# A minibinder for the molybdopterin synthase sulfur carrier subunit

Target, from a Planctomycetaceae bacterium: MTLKIKLFAAAAQAIDSDHVRVACATPVTIPALKLLLIEQHPSLETILPYCRFAVDHEFISDDYAITADHELALIPPVSGG

Starting binder, 77 residues: SMSAAARRARARARRMVNRLYRVISEFGEGEEEDVDELEEVIEETEEALVSPELRRKYADLLEFARKLAEKLRRRQQ

In silico complex, binder last:
């Protein structure tokens, strides 16, 4: 199955798109999802360790169980901030 | 050629979008707790998006910001 992740800022620039799709089984946690994203979209590798995920427009803990029903966004950090 | 007014409007929109993004990011890092500020910056950003092109370009960010603000406000009750 695939998850759709909305991209902002540097992540959108790295992919040249406002979203990305990742193949994964659900439920999935953030650390596992990050590893799959690096495997399937290597251009994200340098920023992904510093990004936060939002699930259904909320920032969540790393142990949250993400499913296909959730809306996902990847939020890169702001430099100097 | 693009007018000076159009250039100023795009520049203001970029500044407000960057400020909005910074506030959102600070909530994700746990460094920001002021939902009133987030709501104010959302309103100012919406006002800066004076053209349909700008509104389409930043529609997803504004929707995310509005939903985030709604959820944060509910938690503060």
């Amino acid at each position: 199955m695939t998850l759709k992740i909305k991209l902002f800022a540097a992540a959108a620039q790295a992919i040249d798109s406002d979203h990305v799709r990742v193949a994964c089984a659900t439920p999935v946690t953030i650390p596992a999802l990050k590893l799959l994203l690096i495997e399937q979209h290597p251009s994200l590798e340098t920023i992904l360790p510093y990004c936060r995920f939002a699930v259904d427009h909320e920032f969540i803990s790393d142990d949250y169980a993400i499913t296909a029903d959730h809306e996902l966004a990847l939020i890169p950090p702001v430099s100097g901030g | 050629s693009m007018s000076a007014a159009a250039r100023r409007a795009r520049a203001r929109a970029r500044r407000m979008v960057n400020r909005l993004y910074r506030v959102i990011s600070e909530f994700g890092e746990g460094e920001e707790e002021d939902v009133d500020e987030l709501e104010e910056v959302i309103e100012e950003t919406e006002e800066a998006l004076v053209s349909p092109e700008l509104r389409r370009k930043y529609a997803d960010l504004l929707e995310f910001a509005r939903k985030l603000a709604e959820k944060l406000r509910r938690r503060q009750q």

The site on the target combines a nonpolar patch (F8, A9, A54, A73, I75, P76, V78) with a loop running from D56 to F59, bordered by K6, Q13, D18 and R52. The binder presents helices 1 and 3 to it. All structures and outcomes here are computed, with no measured affinities behind them.

Each candidate edits the parent sequence, meaning the best binder so far, and is compared with it.

## Contacts around target F8 and P76

Q: What follows from Y to F at position 21, T to L at 45 and P to E at 52?

A: The candidate is predicted to bind worse and is set aside. Binder Y21 lies against target A9, I75, P76 and V78 and hydrogen-bonds to the P76 backbone, which phenylalanine cannot do. Positions 45 and 52 make no lasting target contact. The edited binder cannot be placed reliably, and no single edit can be blamed.

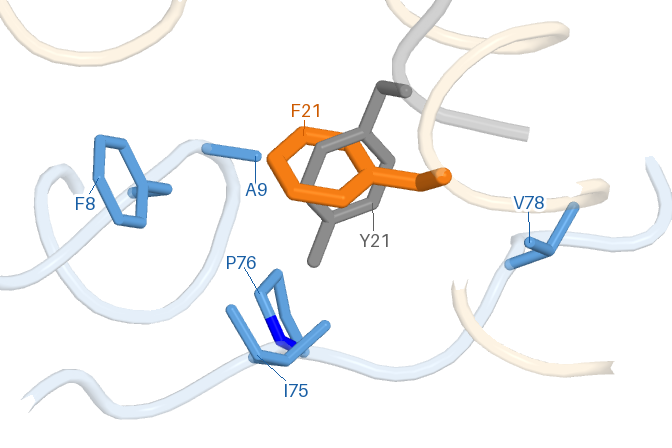
Y to F at position 21 near target A9, I75 and P76, with the old side chain gray, the new one orange and target residues blue. Each close-up shows one of several predicted models, with close polar atoms joined by dashes; the text goes by what most predictions agree on, which may be fewer bonds.

Q: What about S to E at position 25, D to N at 60 and K to L at 67?

A: Predicted binding is far worse, so the parent sequence stays. Binder S25 grazes target I75 through V78, D60 forms a salt bridge with target K6, and K67 rests on target H57. Placing a charge beside nonpolar residues or removing the salt bridge could hurt, but the new complex is too uncertain to tell.

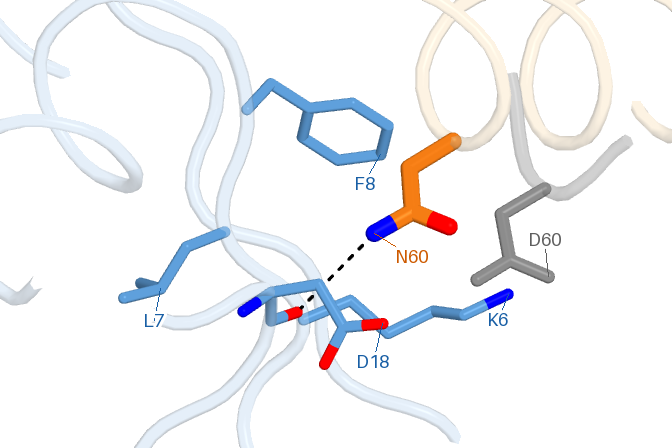
D to N at position 60, with target K6 and D18.

Q: How does L to N at position 61 fare alone?

A: It is predicted to bind far worse and is dropped. Binder L61 sits against target F8, and with asparagine no dependable complex emerges. In this sequence, the leucine's nonpolar contact with the ring seems important.

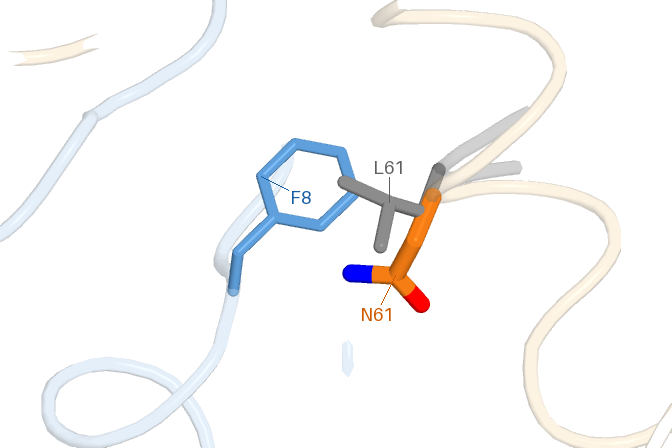
L to N at position 61, with target F8.

## The edges near target V78 and D18

Q: What does S to A at position 25 do?

A: This candidate is predicted to bind better and becomes the parent sequence. Like serine, alanine only brushes target I75, P76 and V78, so contacts explain little. Alanine favors helices and brings no hydroxyl to this nonpolar surface, and either property may help.

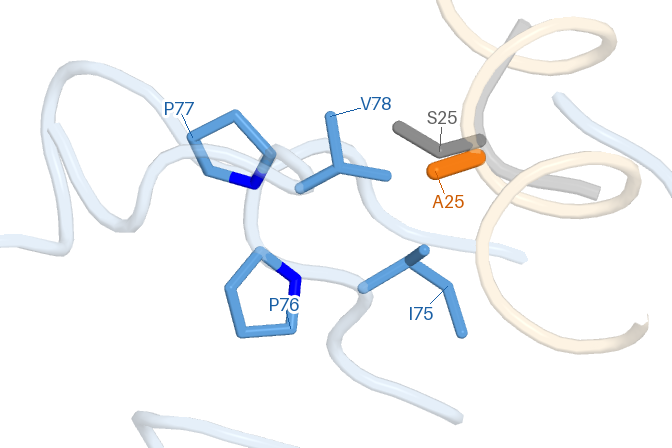
S to A at position 25, with target I75, P76 and V78.

Q: And V to I at position 17, E to L at 31 and D to N at 60?

A: The trio is predicted to bind worse and is not kept. Positions 17 and 31 lack stable target contacts before and after. Binder D60 pairs with target K6 but sits near the like charge of target D18. N60 trades that arrangement for a hydrogen bond to D18, an exchange whose own effect is not isolated.

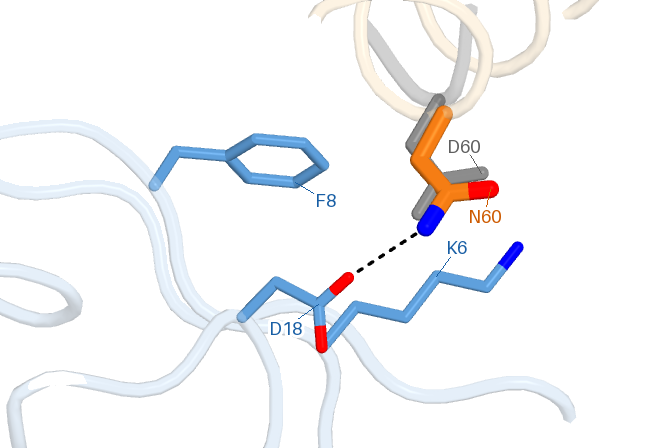
D to N at position 60, with target K6, F8 and D18.

Q: What happens with A to D at position 25?

A: The prediction is for worse binding, and alanine stays. Binder D25 and E29 form new salt bridges with target R52, and binder I24 settles against target F59. However, binder Y21 loses its hydrogen bond to the target P76 backbone. The charge may pull helix 1 into a less favorable fit.

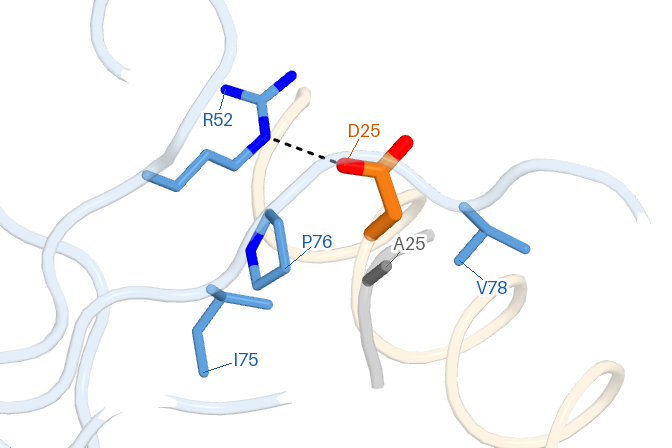
A to D at position 25, with target R52, I75 and V78.

## Helix 3 along target F8 and F59

Q: How does L to M at position 61 compare?

A: Predicted binding is about the same, so leucine remains. Both side chains lie against target F8, and methionine's similar size and nonpolar character probably let it stand in.

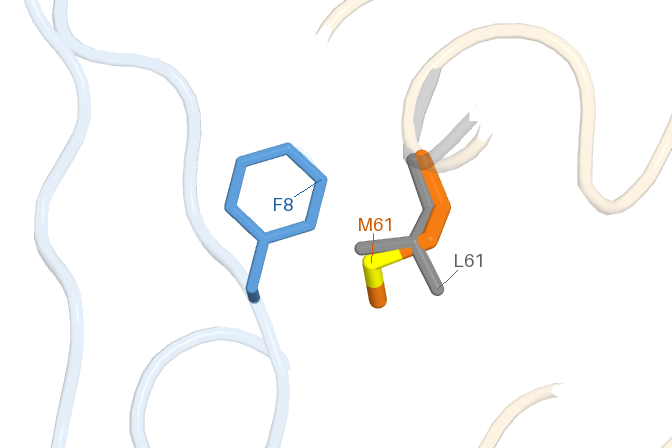
L to M at position 61, with target F8.

Q: What comes of L to N at position 68?

A: It is predicted to bind far worse and is discarded. Binder L68 covers target F59, whereas asparagine hydrogen-bonds to the target H57 backbone. Although binder I24 gains contact with F59, the ring apparently needs a nonpolar partner at 68.

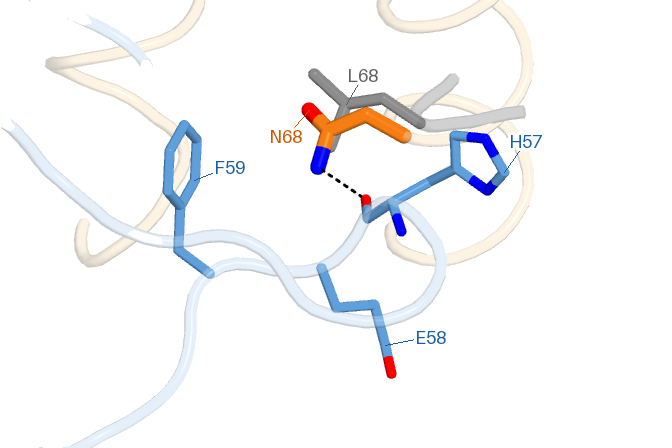
L to N at position 68, with target H57 and F59.

Q: What about Y to F at position 21, D to E at 60 and K to G at 71?

A: Far worse binding is predicted, leaving the parent sequence in place. Binder F21 reaches target F8 but loses target V78 and the hydrogen bond to P76. E60 loses the target K6 salt bridge while staying near target D18. G71 gives up lysine's bond to the target D56 backbone and its contact with E58, and glycine may also loosen the helix. Any of these could contribute.

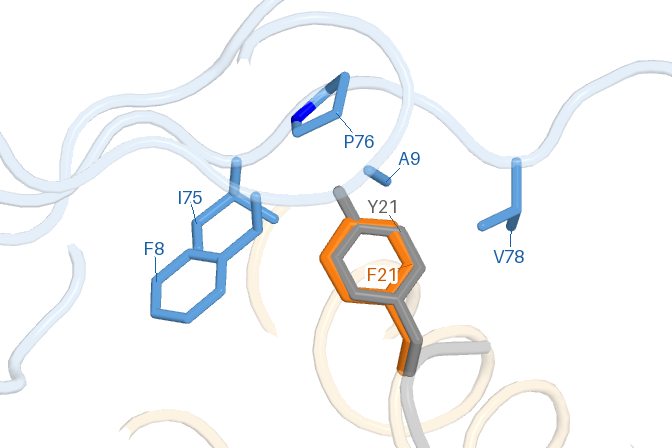
Y to F at position 21, with target F8, P76 and V78.

Q: What results from Y to F at position 21, L to N at 61 and L to F at 68?

A: Together they are predicted to bind better, and all three carry forward. Binder F21 gives up the hydrogen bond to target P76 but lies against F8, A9, I75 and P76. N61 touches target F8 and hydrogen-bonds to the A9 backbone, while F68 keeps the contact with target F59. Binder R14 now engages target Q13, and V17 meets target A9.

N61 was costly alone, so its effect appears to depend on context. Perhaps F21 supplies the nonpolar cover for target F8 that leucine gave, though no edit can take sole credit.

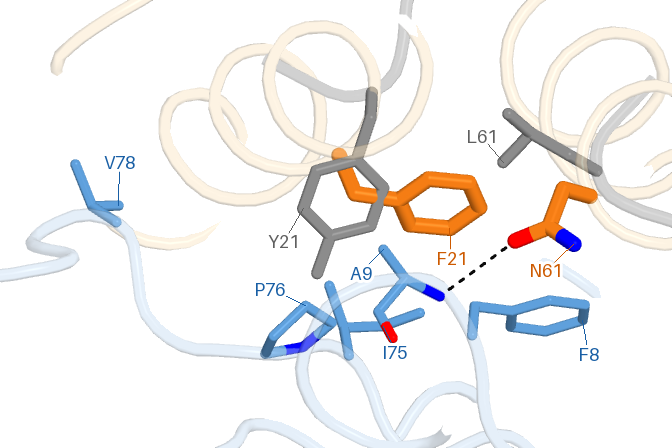
Y to F at position 21 and L to N at 61, with target F8, A9 and P76.

Q: What follows from I to V at position 24, E to Q at 32 and D to N at 60?

A: This set is predicted to bind better and gives the new parent sequence. The shorter binder V24 only skims target F59 and I75, and position 32 remains out of steady contact. N60 sheds both the target K6 salt bridge and the like charge beside target D18. Relieving repulsion may help, but N60 also appeared in poorer candidates and is never tested alone.

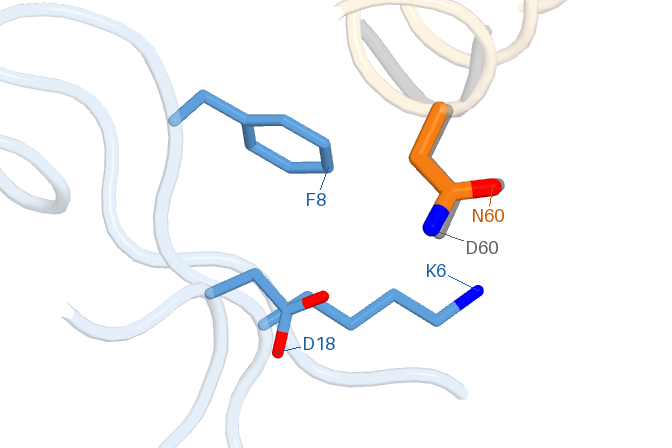
D to N at position 60, with target K6 and D18.

## The V78 rim and the aromatic contacts

Q: What does E to M at position 26 do?

A: Predicted binding hardly changes, and the edit is not adopted. Both side chains touch target V78, suggesting that this contact does not depend on charge.

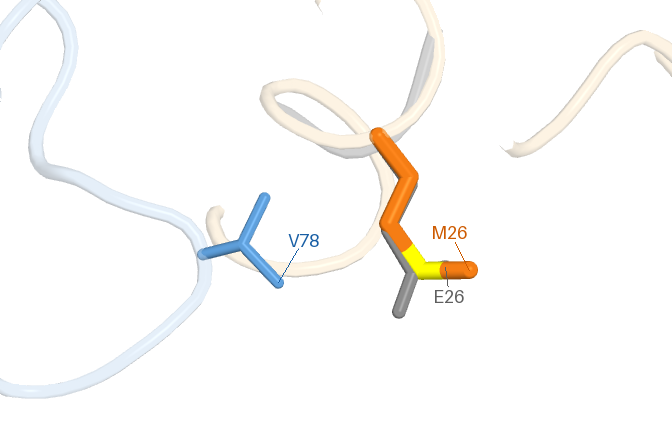
E to M at position 26, with target V78.

Q: And E to P at position 29, F to L at 64 and F to M at 68?

A: The candidate is predicted to bind far worse and is rejected. Binder E29 pairs with target R52, F64 nestles among target F8, A54, H57, A73 and I75, and F68 covers target F59. The edits remove a charge and two rings and put proline in a helix. With no trustworthy placement, their effects cannot be separated.

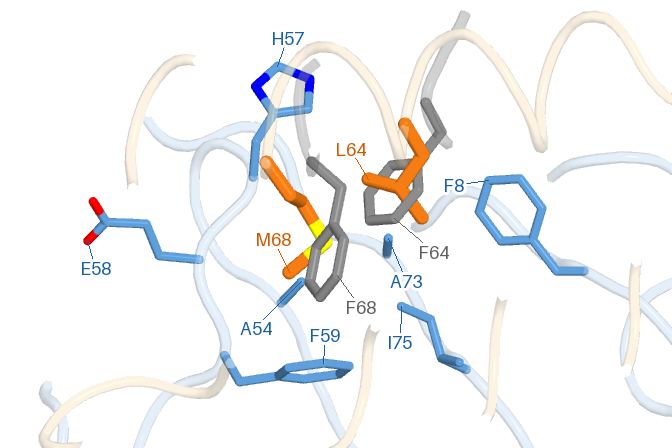
F to L at position 64 and F to M at 68, with target F8, A54, F59 and I75.

Q: What about R to K at position 14, F to H at 21 and K to T at 67?

A: Binding is predicted to be far worse, and none is retained. The edits disturb binder R14's hydrogen bond to target Q13, F21's nonpolar seat and K67's contact with target H57. Histidine may be too polar for that seat, but the modelled complex is unreliable.

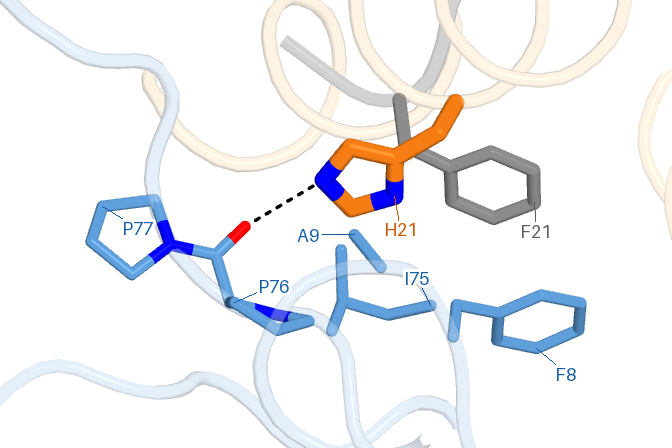
F to H at position 21, with target F8, A9 and I75.

Q: How do R to D at position 14, F to Q at 21 and R to M at 75 fare?

A: They are predicted to bind far worse, so the parent sequence holds. They reverse the charge facing target Q13, remove the ring beside target F8 and eliminate the partner for binder R75's side of the salt bridge by leaving target E58 facing a neutral residue. Each is a plausible cost, though no credible arrangement emerges to check.

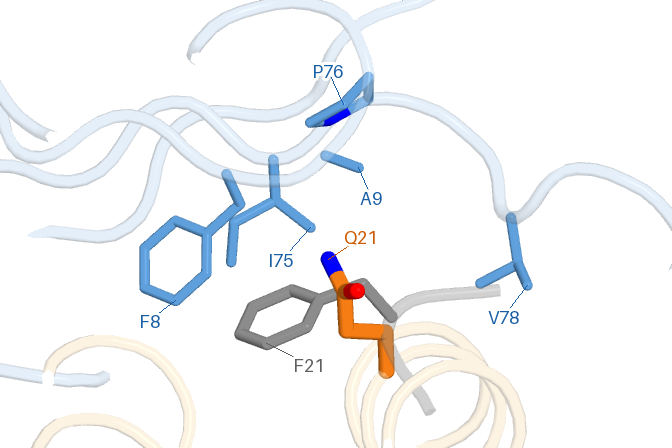
F to Q at position 21, with target F8, I75 and P76.

Q: What happens with F to Y at position 21 alone?

A: The reversal is predicted to bind far worse, and phenylalanine stays. Restoring the hydroxyl leaves the binder without a reliable position on the target. Since tyrosine was accommodated earlier, the ring's present fit against target F8, A9, I75 and P76 may leave no room for it.

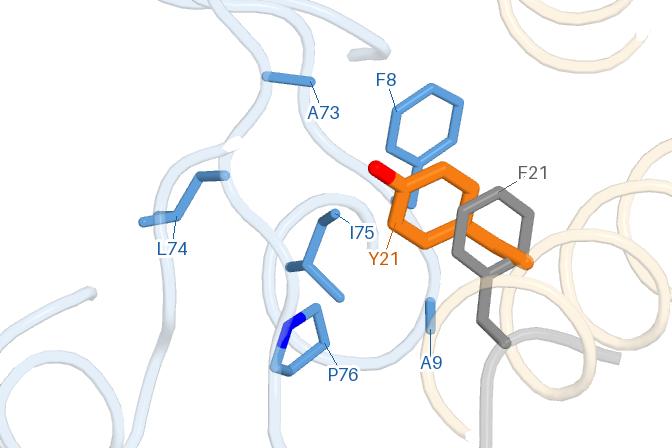
F to Y at position 21, with target F8, A9, I75 and P76.

Q: What comes of A to V at position 25, E to Q at 29 and N to D at 60?

A: This combination is predicted to bind far worse and is set aside. Binder V25 loses alanine's contact with target V78, and Q29 touches target R52 without a salt bridge. D60 regains target K6 along with the like charge of D18. Binder N18 moves from target Q13 to V78, and V17 leaves target A9, suggesting that helix 1 shifts.

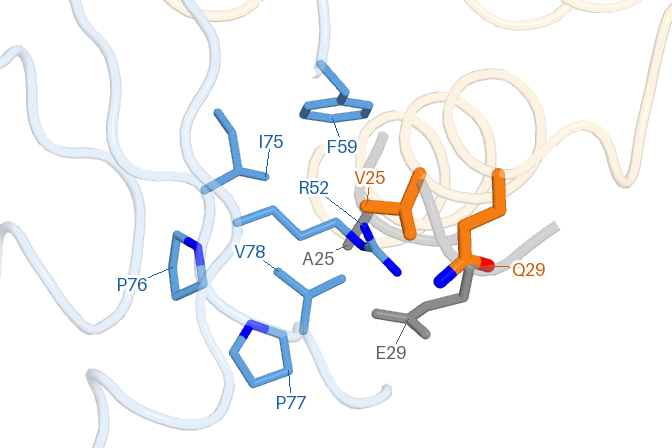
A to V at position 25 and E to Q at 29, with target R52, I75 and V78.

## What this target wants

The best design carries F21, V24, A25, Q32, N60, N61 and F68, and is predicted to bind far better than the start.

Its sequence is: SMSAAARRARARARRMVNRLFRVVAEFGEGEQEDVDELEEVIEETEEALVSPELRRKYANNLEFARKFAEKLRRRQQ

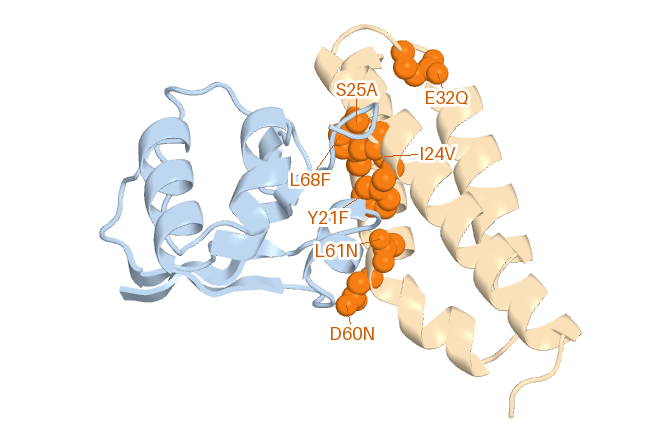
The final complex, with the target pale blue, the binder pale orange and side chains that differ from the start as orange spheres.

The predictions favor a nonpolar core: binder F21 against target F8, A9, I75 and P76, binder F64 over A54, A73 and I75, and leucine or phenylalanine at 68 against target F59. Small alanine suits position 25. N61, which bonds to the target A9 backbone, is favored only in the company of F21 and F68.

Around that core, the best model pairs binder R14 and N18 with target Q13, E29 with target R52, K71 with the target D56 backbone and R75 with target E58. It leaves position 60 neutral beside target D18. These polar contacts are not tested singly.

The predictions argue against aspartate at 25, asparagine at 68, and tyrosine at 21 once the surrounding edits are in place. A new salt bridge or hydrogen bond is no reason to give up a good nonpolar fit.